The target was an ABM domain-containing protein from Enterobacterales, possibly a single domain of the full protein.

Target sequence: MSDKPILIIASMIAKPGKGDELYEVLQRCVPPSRLEQGNVHYDLYRSVENSDSFLFHETWKNAAAVDLHEAQPHFLTLLKEAGPLLAEAPLINKI

Starting nanobody (VHH) sequence: DVQLVESGGGLVQPGGSLRLSCAASESIISGKVMAWYRQGPGEQRELVAVISSDGRTVYADSVKGRFTISRDNAKNMVYLLMSNLRPEDTAVYYCNRGWEEPWGQGTQVTVSS

Here is the predicted structure of the unmutated complex.
């Protein structure tokens, strides 16, 4: 496992008219993610120019921390609830 | 080479059953959340089922009670048992690690009267 910090930028676009609903789903994932031991930060942004457009900006201590995050109930709930609200697949960059 | 290979699709009558398989390299599946997605004609890919590395599962409402996701970590396999199939389940089914590359070619499921 890499011991390097992992920066994640995840972009999401809601279906037209679903922006507020997507916001509620996404924001529920923020507090429990920040409580994970391996989380450095976990920040949700919403575009000023397009209220259906969102971005997660996250840093994790290492790849193992990301793996543990993806096993959490709050992450699995995010996958289930956000999926129907998205206009397209998320764009995920790990740096 | 990192690869996902879906199999087990086919033509089936309504009410029938199929078992899909996903063979993945250890680098993709070990310790990772895995999921099945599907894409119907003219549709976006949609989540069908999720299984965490420790076996916790989540299902789309449209398939709950009819589909079962499972994994065999020793064999690096993920499965989808589909029961009581309906024409609306017709799609290409994909196994994936949470929307991330790589994607496999998928396996076609056709439910036809």
């Amino acid at each position: 496992m890499s011991d390097k910090p992992i920066l994640i930028i995840a972009s999401m676009i809601a279906k037209p008219g679903k922006g507020d609903e997507l916001y509620e789903v996404l924001q529920r994932c923020v507090p429990p993610s920040r409580l994970e031991q391996g989380n450095v930060h976990y920040d949700l942004y919403r575009s000023v120019e397009n209220s259906d457009s969102f971005l997660f900006h996250e840093t994790w201590k290492n790849a193992a921390a990301v793996d543990l995050h993806e096993a959490q109930p709050h992450f699995l709930t995010l996958l289930k609830e956000a999926g129907p609200l998205l206009a397209e697949a998320p764009l995920i960059n790990k740096i | 080479d990192v690869q996902l290979v879906e199999s087990g699709g086919g033509l089936v009558q309504p009410g029938g059953s199929l078992r899909l398989s996903c063979a993945a390299s250890e680098s993709i599946i070990s310790g990772k959340v895995m999921a099945w997605y599907r894409q119907g004609p003219g549709e976006q890919r949609e989540l069908v089922a999720v299984i965490s590395s420790d076996g916790r599962t989540v299902y789309a409402d449209s398939v709950k009670g009819r589909f079962t996701i499972s994994r065999d970590n020793a064999k690096n396999m993920v499965y989808l048992l589909m029961s009581n199939l309906r024409p609306e389940d017709t799609a290409v089914y994909y196994c994936n690690r949470g929307w991330e590359e790589p994607w496999g070619q998928g396996t076609q499921v056709t439910v036809s009267s």

The site combined a helical stretch of the target, from D67 to A82, with strand residues M12, I92 and K94 and nearby loops. It offered hydrophobic side chains such as L76 and L79, bordered by charges including D67, E70 and K80. The nanobody, numbered sequentially rather than by an antibody scheme, approached with all three CDRs and part of its framework. All structures and effects on binding described here were computed, so they are plausible estimates and not measurements. Each mutant carried three nanobody replacements and was compared with the reference, the best design up to that point.

G31R + R56E + Y59R ranked lower than the starting design. In CDR2, R56 had donated a hydrogen bond to the backbone of target A71 and rested against target P73 and L76. Glutamate is shorter and cannot donate that bond. The two new arginines replaced residues that only grazed the target. The mutant could not be placed reliably, so the loss of R56 was a plausible cause but not an isolated one.

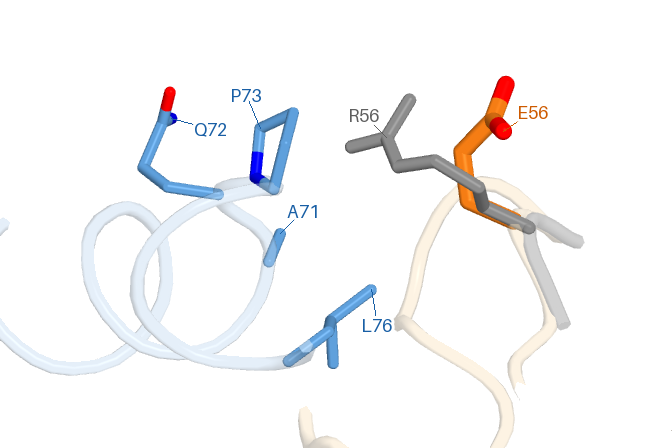
R56E beside target A71, P73 and L76, with the old side chain in gray, the new one in orange and target residues in blue. Each close-up shows one of several predicted models, with close polar atoms joined by dashes; the text follows the consensus of the predictions, so the two can differ.

K32R + S53A + E100D was predicted to be severely damaging. K32 in CDR1 had formed a salt bridge with target D67, and E100 in CDR3 another with target K94, while S53 lay at the fringe of target A71. Both charges were conserved, yet no dependable binding mode emerged. Altered side-chain reach may have mattered, but the contacts did not explain so large a loss.

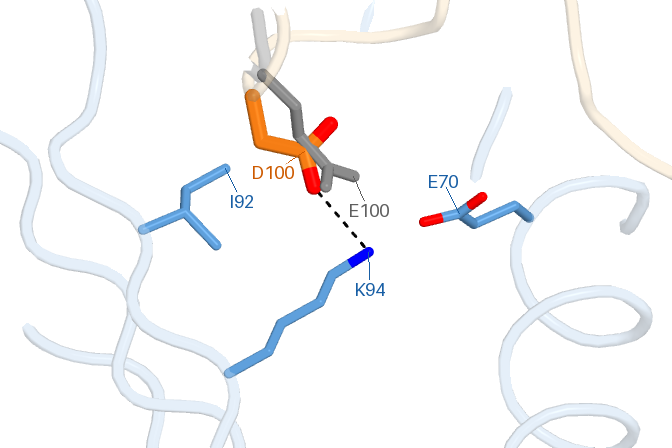
E100D with target E70, I92 and K94.

With V50Y + S52N + R56G, predicted binding was sharply reduced. These CDR2 positions had lain against the target helix, V50 on L79, S52 on L76 and R56 on A71, P73 and L76. The mutant's placement was uncertain. Larger side chains at 50 and 52 may have crowded the helix, while glycine gave up everything the arginine side chain had supplied.

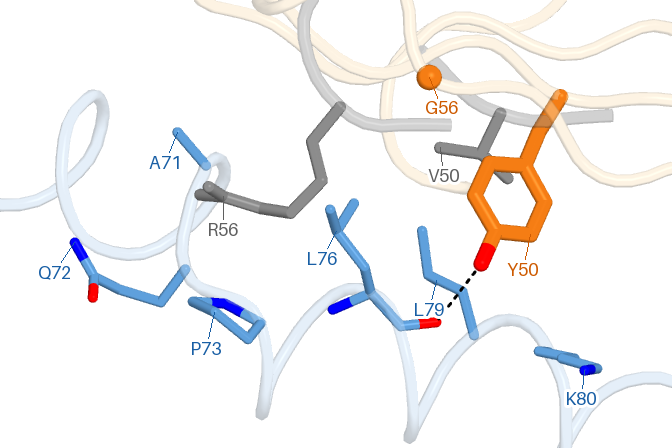
V50Y and R56G with target A71, P73, L76 and L79.

S30A + G98P + E100R ranked much higher and became the reference. G98 in CDR3 had only brushed target I92, whereas proline settled against target L79 and may also have stiffened the loop. E100R exchanged the salt bridge to target K94 for an unfavorable pairing of positive charges, but it removed an acid from beside target E70, which now formed a salt bridge with nanobody R97. In the framework, L47 gained contact with target K80, while V50 in CDR2 lost L79. Position 30 had no persistent contact before or after, so the CDR3 pair probably supplied the gain.

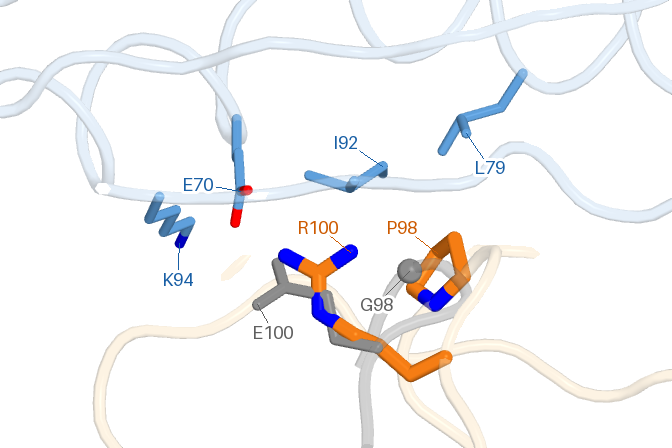
E100R and G98P with target E70, L79, I92 and K94.

I28S + V33A + M34I, all in CDR1, was predicted to be advantageous and was carried forward as the new reference. Positions 28 and 34 stayed out of regular contact, and A33 lay against target E70 as valine had. The differences appeared elsewhere: V50 regained target L79, P98 reached target F75, and R97 added a salt bridge to target D67 and was no longer close to K94. K32 lost its packing on target D67, and W99 its contact with target L86. A smaller residue at 33 or altered support beneath the loop may have let the nanobody seat better.

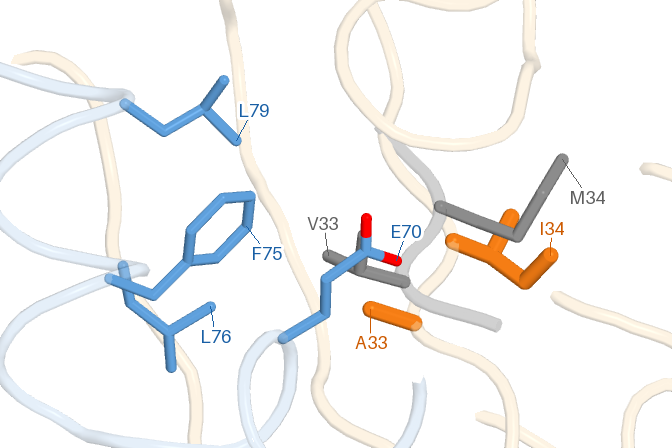
V33A and M34I with target E70, F75, L76 and L79.

S53E + Y59E + R100N was expected to hurt considerably. In the current reference, R100 formed a salt bridge with target E70, and asparagine kept no lasting contact in its place. The backbone hydrogen bond from Y59 to target K80 also disappeared, while position 53 remained marginal. Removing a positive charge and adding two acids probably suited a site containing D67 and E70 poorly.

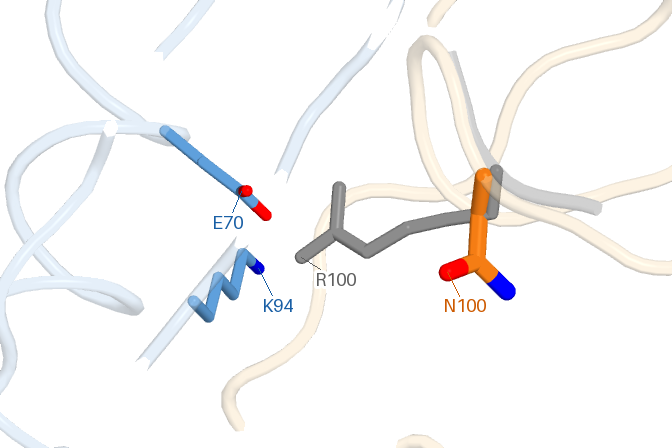
R100N with target E70 and K94.

R56T + Y59N + P98R ranked far below the reference, and no trustworthy complex was obtained. Threonine presumably lacked the reach of R56 toward the backbone of target A71. Arginine at 98 put a long, charged side chain where a compact ring had met target F75 and L79. Y59N also altered the residue whose backbone bonded to target K80.

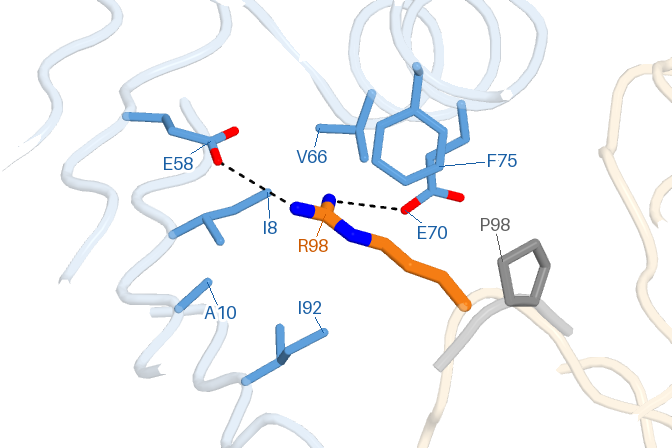
P98R with target I8, A10, E58, V66, E70, F75 and I92.

K32I + D54N + G55L left predicted binding essentially unchanged, and the reference was retained. Isoleucine gave up the salt bridge from K32 to target D67, and R97 came near the like charge of target K94. In CDR2, position 54 still only skimmed target A71 and position 55 made no regular contact. The K32 bridge thus appeared dispensable in this background, perhaps because R97 also paired with target D67.

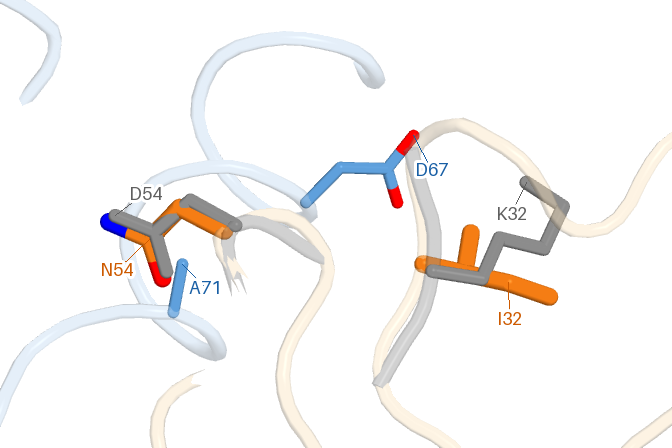
K32I and D54N with target D67 and A71.

D54L + R97S + W99F was predicted to be highly damaging. Serine lost the salt bridges of R97 to target D67 and E70. W99 had filled a hydrophobic patch formed by target M12, L78, L79, A82, P90 and I92; the smaller phenylalanine kept much of this and touched F75, but missed M12 and A82. L54 gained packing on target A71, and contact with target L76 passed from R56 to S52. These gains apparently could not offset the CDR3 losses.

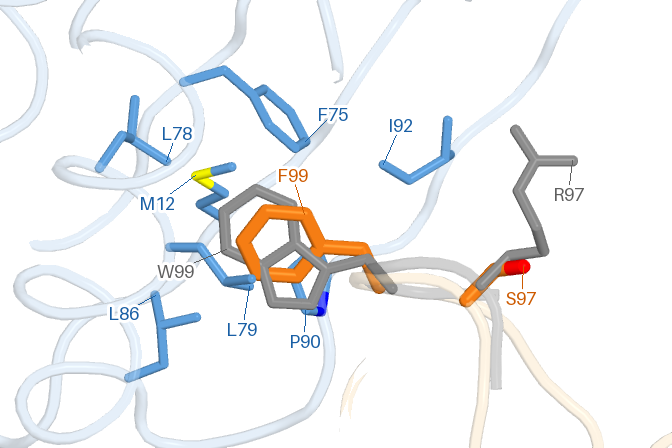
W99F and R97S with target M12, F75, L78, L79, P90 and I92.

Predicted binding fell steeply with R56L + Y59F + P98D, whose orientation on the target was unresolved. Leucine could offer hydrophobic contact but not the side-chain hydrogen bond of R56. Aspartate replaced the proline facing target F75 and L79, a nonpolar setting near the acidic E70 where a carboxylate would probably be costly. Y59F removed only a hydroxyl, but its effect could not be separated.

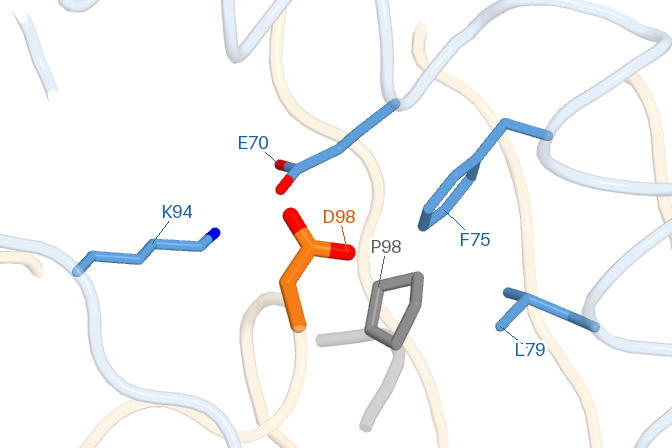
P98D with target E70, F75, L79 and K94.

S52N + Y59F + R97L also ranked much lower, without a well-defined complex. Leucine at 97 could not pair with target D67 or E70, echoing the loss seen with serine. S52 now sat against target A71, where asparagine may have been too large. The bond from Y59 to target K80 used the backbone, so it did not by itself explain any need for tyrosine.

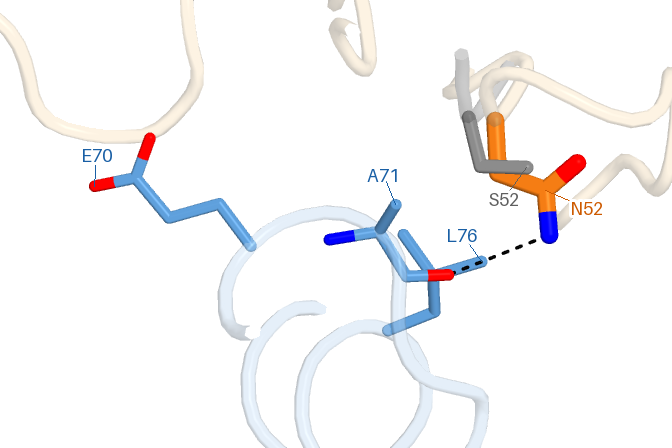
S52N with target E70, A71 and L76.

A33R + S52L + Y59W was expected to hurt badly. All three replacements added bulk, two of them where small residues lay directly against the helix, A33 at target E70 and S52 at target A71. Arginine might have seemed a good partner for E70, but there was probably too little room. No reliable pose was available to confirm this.

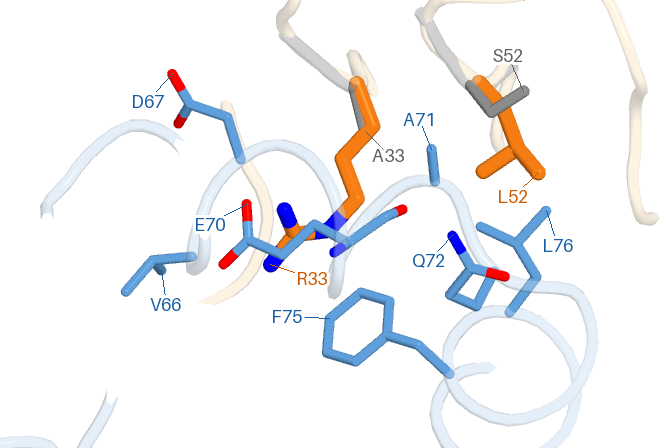
A33R and S52L, laid onto the reference pose, with target D67, E70, A71, F75 and L76.

I29L + P98G + R100E ranked far lower. It restored the starting residues at 98 and 100, alongside a CDR1 replacement that made no persistent contact. Glycine lost target F75 and only grazed L79. E100 recovered the salt bridge to target K94 but again sat beside the acidic E70, and W99 slipped away from target M12 and A82. This reversal supported the value of P98 and R100 as a pair, and suggested that satisfying E70 mattered more than pairing with K94.

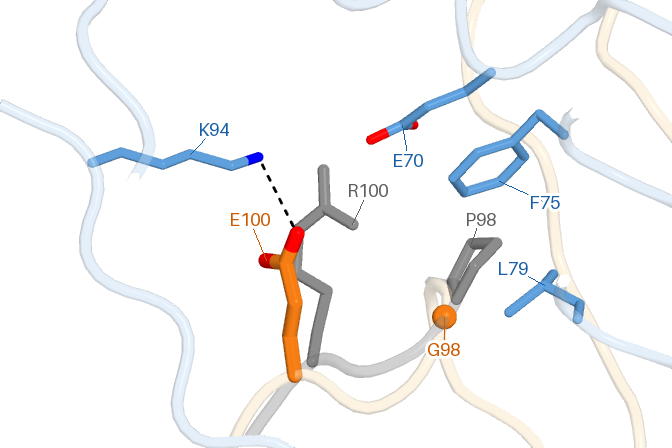
R100E and P98G with target E70, F75, L79 and K94.

For S53I + P98W + W99H, predicted binding was greatly reduced and the docking was uncertain. Tryptophan at 98 probably overfilled the space that proline occupied against target F75 and L79. Histidine at 99 offered a smaller, more polar ring to the hydrophobic patch. Position 53 had scarcely met the target and was a less obvious cause.

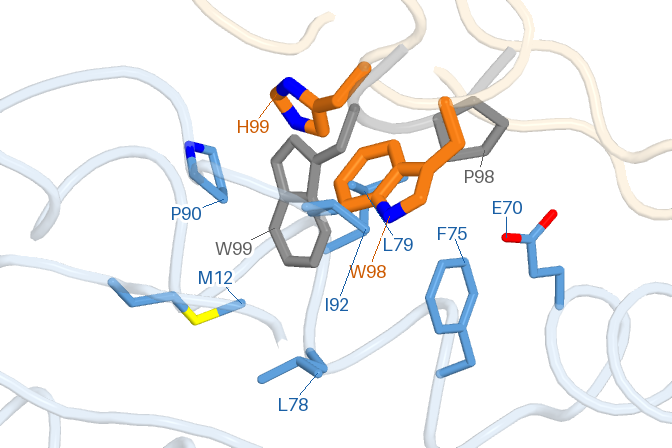
W99H and P98W, laid onto the reference pose, with target M12, F75, L78, L79, P90 and I92.

V58Y + W99V + R100H was predicted to be very damaging, with no convincing placement. Valine at 99 was hydrophobic but presumably too small to span the patch from target M12 to A82. Histidine, mostly uncharged at neutral pH, was a poor substitute for R100 opposite target E70. In CDR2, tyrosine may also have disturbed the fit of V58 against target L76 and K80.

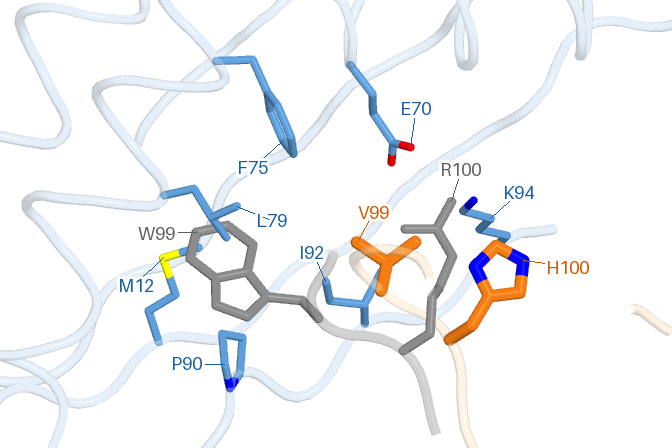
W99V and R100H, laid onto the reference pose, with target M12, E70, F75, L79, P90 and K94.

S28V + I34M + D54N ranked lower than the reference. None of these positions did more than graze the target, yet the Y59 bond to target K80, the R97 bridge to target D67 and the P98 contact with target F75 all vanished. K32 again packed against target D67, and R97 approached target K94. This undid several features gained with I28S + V33A + M34I. Since D54N had appeared in a tolerated mutant, an indirect effect of the CDR1 replacements was the likelier cause.

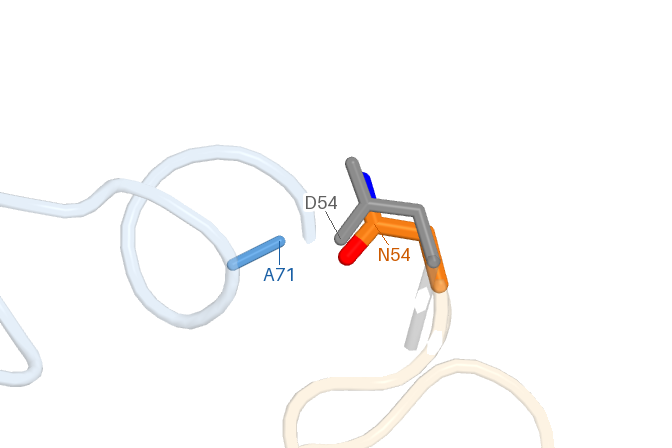
D54N with target A71.

S52M + R56Y + W99D was expected to hurt severely and yielded no credible pose. Methionine enlarged the small residue against target A71, and tyrosine removed the arginine that bonded to the same residue's backbone. Aspartate put a short, charged side chain where tryptophan had covered the hydrophobic patch, probably sacrificing most of that packing.

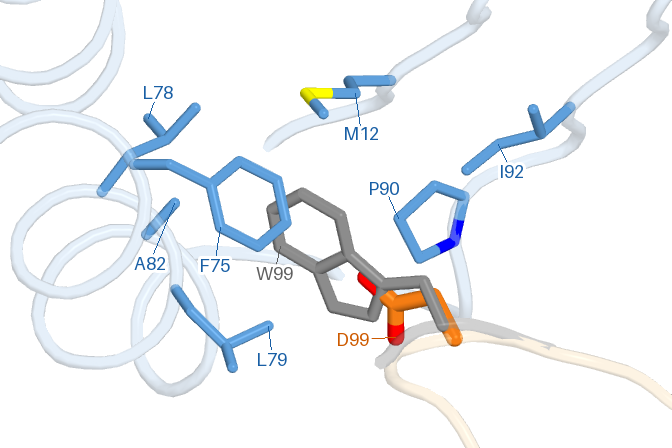
W99D, laid onto the reference pose, with target M12, L78, L79, A82, P90 and I92.

The best design overall was therefore I28S + S30A + V33A + M34I + G98P + E100R. It ranked far higher than the start, and its interface was predicted with confidence.

Final sequence: DVQLVESGGGLVQPGGSLRLSCAASESSIAGKAIAWYRQGPGEQRELVAVISSDGRTVYADSVKGRFTISRDNAKNMVYLLMSNLRPEDTAVYYCNRPWREPWGQGTQVTVSS

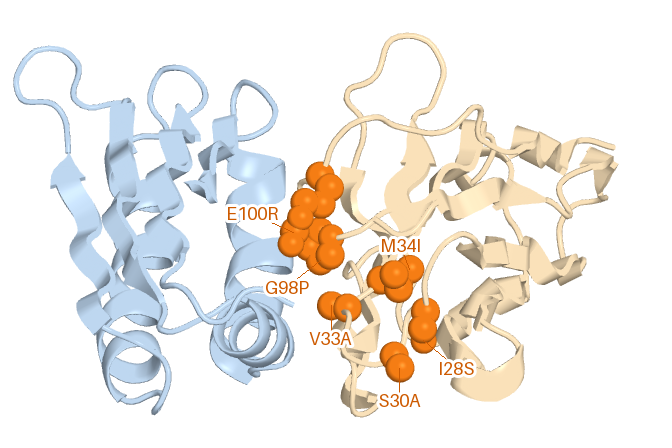
The final complex, with the target in pale blue, the nanobody in pale orange and side chains that differ from the start as orange spheres.

Against this target, the predictions favored an interface centered on CDR3: a large aromatic W99 in the patch between target M12, L78, L79, A82, P90 and I92, a compact P98 against target F75 and L79, R97 paired with target D67 and E70, and R100 paired with E70 despite the nearby K94. In CDR2 they favored the long hydrogen-bond donor R56 at the backbone of target A71, with V50 and V58 lying along the helix and framework L47 and D61 meeting target K80. Small residues were preferred at 33 and 52, and S28 and I34 appeared to help indirectly, whereas 32, 54 and 55 accepted some change. Every mutant that replaced Y59 ranked lower, though all carried other suspect changes. Because replacements were always made in groups, these single-position preferences remained inferences. The predictions disfavored acids near target E70, added bulk against the helix, and smaller or polar side chains in place of the tryptophan.